# An antibody Fv against a DUF1918 domain

The target was a DUF1918 domain-containing protein from Actinomycetes.

Target sequence: MRAAVGDLIVSRPAVVGGHVREGVVVELRHPDGQPPFVVEWSDTGERTLVFPGPDTKVERHAEGSGA

Starting Fv (heavy chain H: and light chain L:, each numbered sequentially; target residues carry no prefix): VH: QVQLQESGPGLVKPSETLSLTCSVSGASVSTNSFIWIRQPAGKGLEWIGRFHLGRAYFYNPSLRSRVTMSVDTSKNQFSLKLTSVTAADTAVYYCARLRYTEEAVGTVDYWGQGTLVTVSS VL: DIQMTQSPATLSASVGDRVSITCRASQSVSTYLAWYQQKPGKAPKLLIYKASTLQSGVPSRFSGSGSGSEFTLTISSLQPDDFAIYYCQQGDKSPYTFGQGTKVEIK

All structures and binding effects described here came from computation, and none was measured.

## CDR-H2 and CDR-L3 at the target's strands

The mutation H:H52L was predicted to weaken binding. In the starting design, H:H52 lay against G6 and V24 and formed a hydrogen bond with the G6 backbone. Leucine cannot make that bond with its side chain, which may explain the loss, although the mutant could not be placed reliably on the target. The starting design remained the parent sequence.

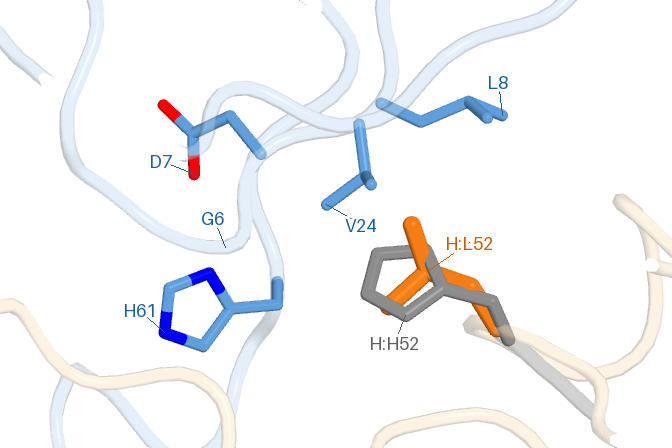
H:H52L near target G6, V24 and H61, with the old side chain gray, the new one orange and target residues blue. These views use one predicted model apiece and draw its polar contacts as dashes; the discussion ignores those that don't recur across predictions.

The double mutant H:A56L/L:D92F was predicted to bind more tightly and became the parent sequence. H:A56 had made no lasting contact, whereas leucine reached L8, E22, G23 and S42. In CDR-L3, phenylalanine exchanged the aspartate's salt bridge to R47 for packing against it, while keeping the backbone hydrogen bond. Arginine's flat guanidinium group and aliphatic stem can both accommodate an aromatic ring. Nearby, H:F58 gained contact with E40 and W41, and H:Y57 withdrew from L8, G23 and V24. This mutant alone could not show which mutation mattered.

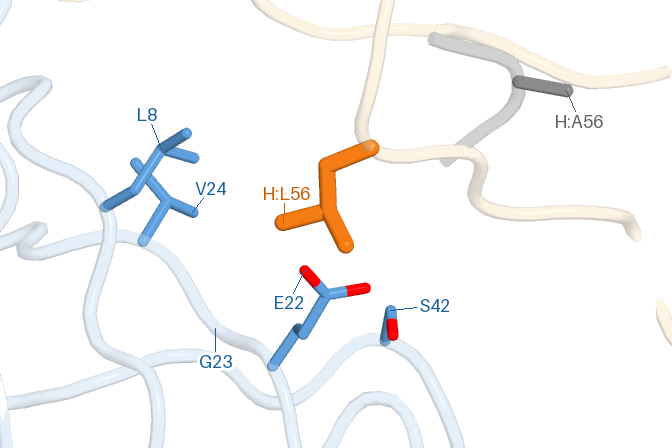
H:A56L beside target L8, E22, G23 and S42, with the old binder laid onto the new pose.

H:L56H/L:G91E/L:S94R was expected to be a much weaker binder and was set aside. No dependable pose emerged. In the parent sequence, L:G91 had bonded to R47 through its backbone, and L:S94 had made hydrogen bonds with E40 and G45. Larger, charged residues may have crowded these close contacts, or histidine may have fitted poorly in place of H:L56.

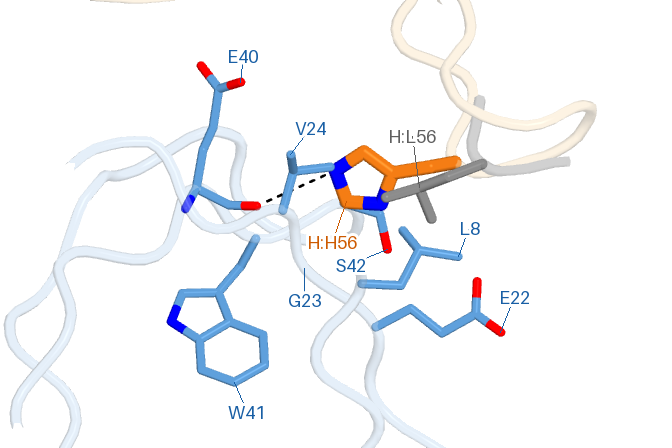
H:L56H among target L8, E22, G23, V24 and S42.

## CDR-H3 and the region around V5 and G6

H:E102A left predicted binding essentially unchanged, and the parent sequence was retained. The CDR-H3 glutamate had rested against V5, which alanine only grazed. With no salt bridge at stake, this contact appeared to contribute little.

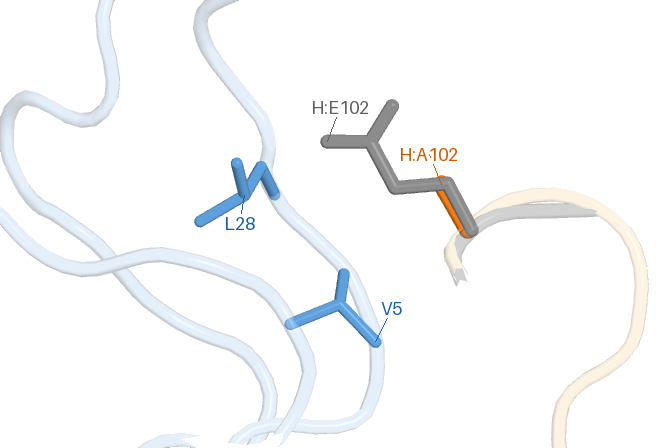
H:E102A near target V5 and L28.

H:L53Y/H:Y57F was computed to be neutral and was not adopted. Tyrosine preserved the leucine's contacts with L8 and H61, reached G6 and formed a hydrogen bond to its backbone. However, H:H52 lost its own bond to G6 and its packing against G6 and V24, so one set of interactions probably just replaced another. Position H:57 only brushed S42 with either ring.

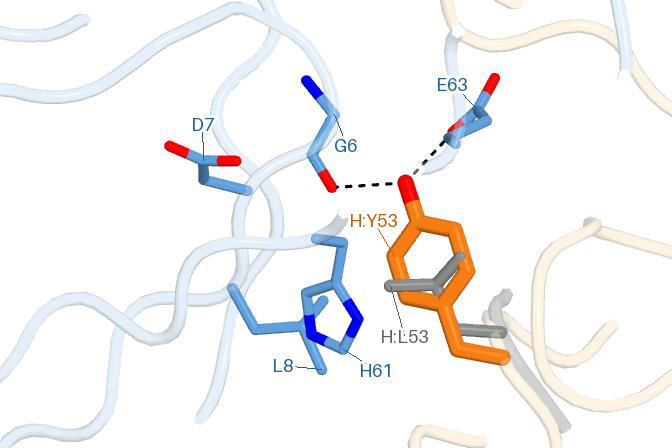
H:L53Y beside target G6, L8 and H61.

## The R47 site and the adjoining heavy-chain loops

The combination H:E102Y/L:Y32T/L:F92D was computed to be unfavorable and was dropped. In CDR-L1, L:Y32 had made a hydrogen bond to E27 and lain against R47, but the shorter threonine held neither contact. Aspartate at L:92 restored the salt bridge to R47 at the expense of ring packing, L:K93 lost its salt bridge to E46, and H:Y102 scarcely met V5. Removing the aromatic rings around R47 was a plausible cause, though the mutations were not separated.

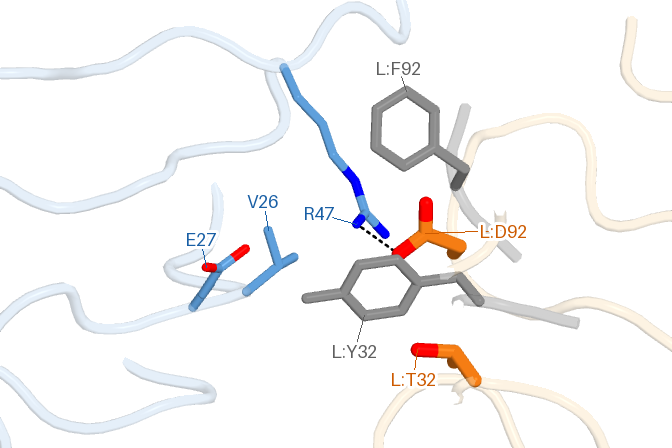
L:F92D and L:Y32T near target V26, E27 and R47.

H:L56Y/H:R97Q/L:F92L was predicted to weaken binding greatly and was not kept. The mutations put a bulky ring where leucine had met L8 and G23, replaced a CDR-H3 arginine that had bonded to the G66 backbone, and removed the phenyl ring from R47. The modelled complex was too uncertain to show which change did the damage.

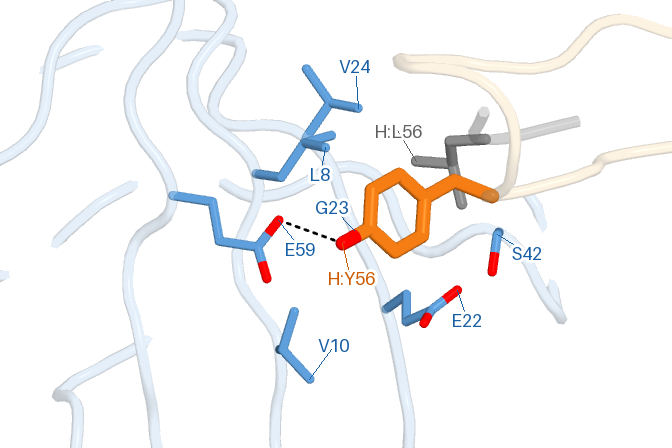
H:L56Y among target L8, E22, G23, V24 and S42.

The mutant H:N32T/H:Y57H/H:V105G was predicted to bind more weakly, so the parent sequence stood. H:N32 in CDR-H1 and H:Y57 had made only marginal contacts, with G66 and S42 respectively. The clearer change was in CDR-H3, where glycine gave up the valine's hydrophobic contact with V26 and H:Y100 lost a hydrogen bond to E40. Lost packing and a more flexible loop could both have contributed.

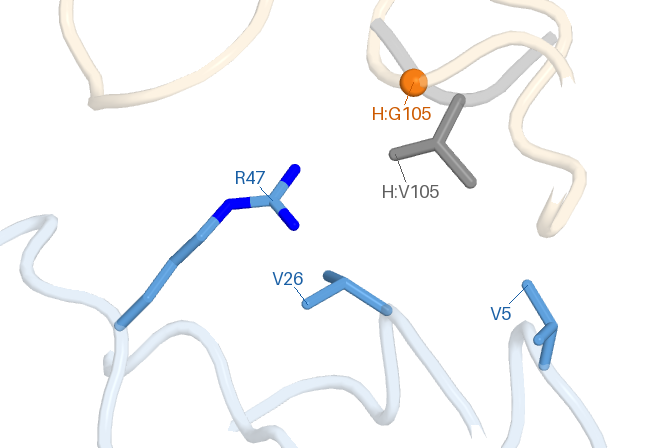
H:V105G near target V5, V26 and R47.

## The strands bearing E22, E40 and E46

L:K93S made no appreciable difference to predicted binding and was not carried forward. Lysine had lain along E46 and formed a salt bridge with it. Serine instead bonded to the G45 backbone, while L:G91 lost its hydrogen bond to R47. The salt bridge thus seemed replaceable, as ion pairs exposed to water often are.

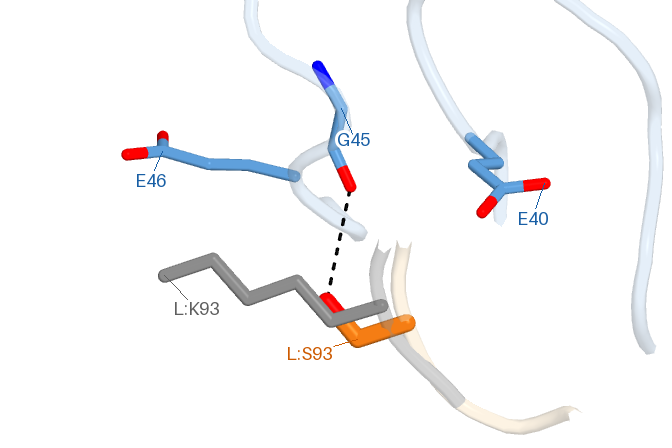
L:K93S near target E40, G45 and E46.

On its own, H:L56Y was computed to be strongly unfavorable and was rejected. It gave no credible pose, but the space that leucine occupied among L8, E22, G23 and S42 was probably too tight for a rigid aromatic ring. This mutation could therefore have accounted for the result of H:L56Y/H:R97Q/L:F92L, and it cast suspicion on the earlier histidine at this position.

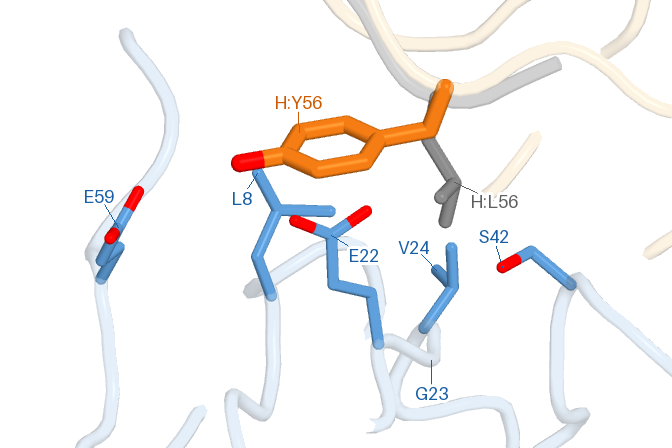
H:L56Y beside target L8, E22, G23 and S42.

H:R50E/H:F58D/H:E102L was expected to be a far weaker binder and was discarded. H:R50 had formed a salt bridge with E40, and H:F58 had covered V24, E40, W41 and S42. Placing carboxylates at both positions would remove these interactions and bring like charges toward E40. That seemed a likelier cause than the change beside V5, although the mutant's position on the target remained unresolved.

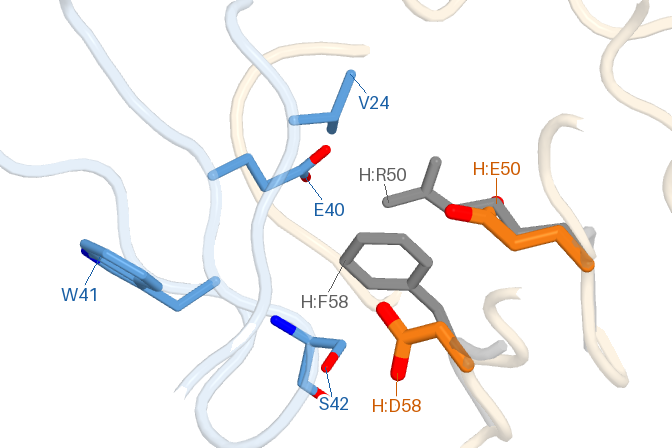
H:F58D and H:R50E near target V24, E40, W41 and S42, with the mutant laid onto the earlier design's pose.

The reversion H:L56A was predicted to bind about as tightly as the parent sequence, which kept its leucine. Alanine lost the contacts with L8, E22, G23 and S42, while H:Y100 picked up G6. Leucine's packing apparently added little, which pointed to L:D92F as the main source of the earlier gain.

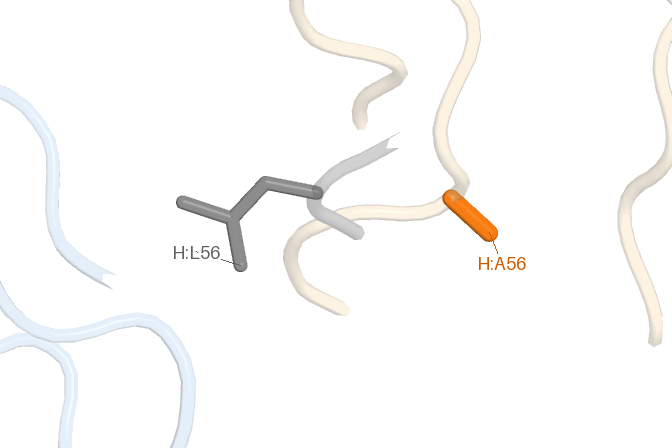
H:L56A, with the old binder laid onto the new pose and no target residue close enough to be drawn.

## The L8 patch and the CDR3 loops

H:L53P/H:R55M/L:G91Y was predicted to weaken binding and was not retained. Proline lost H61 and kept only a glancing contact with L8. H:R55 had lain over L8 and formed salt bridges with E22 and E59, none of which methionine maintained. L:Y91 kept the backbone bond to R47, but L:F92 lost its hold on that residue, while H:V105 and L:Y96 gained hydrogen bonds to it. Either the losses in CDR-H2 or the rearrangement around R47 could have been responsible.

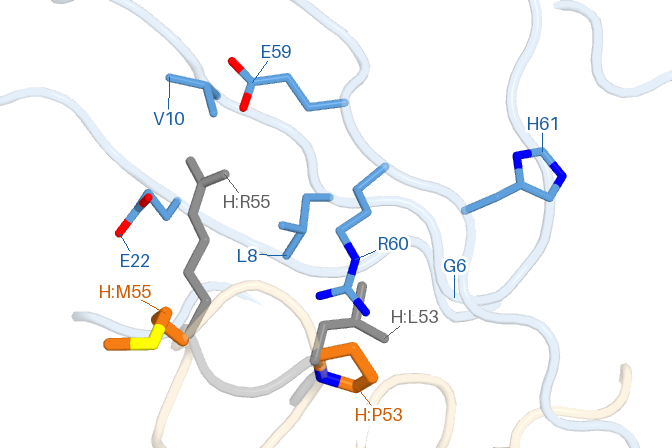
H:L53P and H:R55M near target L8, E22, E59 and H61.

H:L53Y/H:Y57F/H:L98S was predicted to strengthen binding and became the parent sequence. H:Y53 again took over the G6 hydrogen bond from H:H52 while touching L8 and H61, and H:F57 stayed at the fringe of S42. Because H:L53Y/H:Y57F had been neutral, the comparison implicated H:L98S, at least in this background. Neither leucine nor serine at that CDR-H3 position made a stable target contact, so the contacts did not explain the gain.

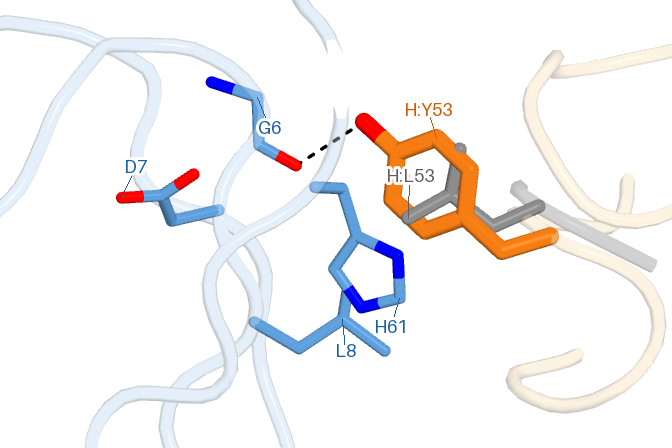
H:L53Y beside target G6, D7, L8 and H61.

L:G91S was computed to be favorable and was kept. In the new parent sequence, glycine no longer engaged the target consistently. Serine recovered the backbone hydrogen bond to R47, although H:Y100 lost contact with V26. Since the bond came from the main chain, serine may have acted by restricting the loop's flexibility while adding little bulk.

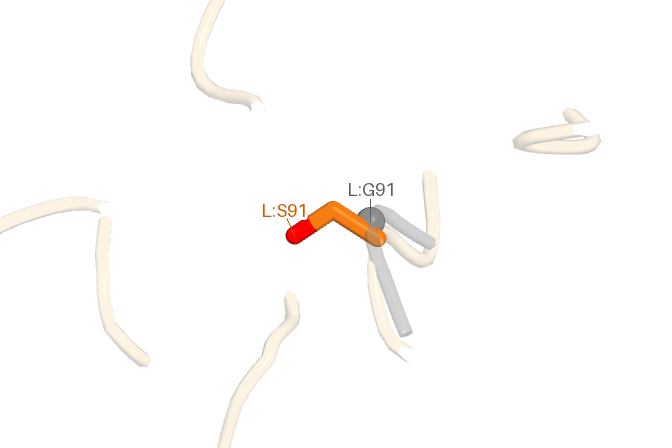
L:G91S, with no target residue close enough to be drawn.

## The assembled interface

The best design carried H:L53Y/H:A56L/H:Y57F/H:L98S/L:G91S/L:D92F. It was predicted to bind much more tightly than the starting Fv, with a confidently modelled interface.

Final sequence: VH: QVQLQESGPGLVKPSETLSLTCSVSGASVSTNSFIWIRQPAGKGLEWIGRFHYGRLFFYNPSLRSRVTMSVDTSKNQFSLKLTSVTAADTAVYYCARSRYTEEAVGTVDYWGQGTLVTVSS VL: DIQMTQSPATLSASVGDRVSITCRASQSVSTYLAWYQQKPGKAPKLLIYKASTLQSGVPSRFSGSGSGSEFTLTISSLQPDDFAIYYCQQSFKSPYTFGQGTKVEIK

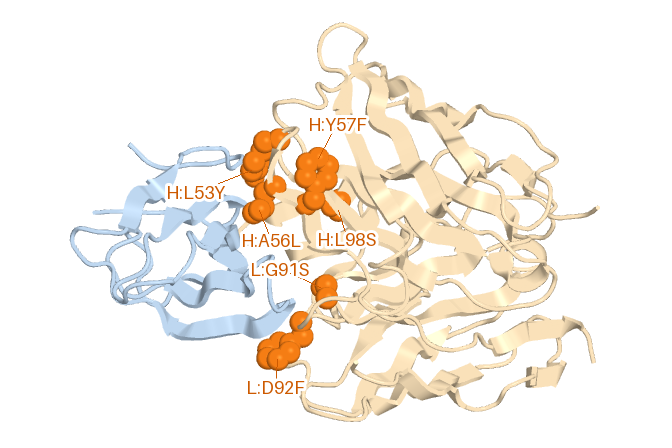
The whole final complex, with the target pale blue, the binder pale orange and side chains that differ from the start as orange spheres.

## What the target asked of a binder

The predictions favored an aromatic ring against R47, supplied by L:F92 in preference to aspartate and accompanied by L:Y32. Serine was preferred to glycine at L:91 and, without direct contact, to leucine at H:98.

Elsewhere, the best models met the target's acidic residues with basic or hydroxyl side chains: H:R50, L:S94 and L:Y96 at E40, and H:R55 at E22 and E59. Nonpolar surfaces covered the rest, with H:Y53 on L8, H:F58 on V24 and W41, and H:V105 on V26. The G6 backbone had a hydrogen-bonding partner in H:H52 or H:Y53. Support for several of these residues came only from combined mutations.

Position H:56 accepted alanine or leucine, H:102 tolerated alanine and L:93 tolerated serine. The predictions argued most directly against tyrosine at H:56 and leucine at H:52. Less directly, they discouraged placing acidic residues opposite E40, removing the charge of H:R55 or stripping the aromatic rings from around R47.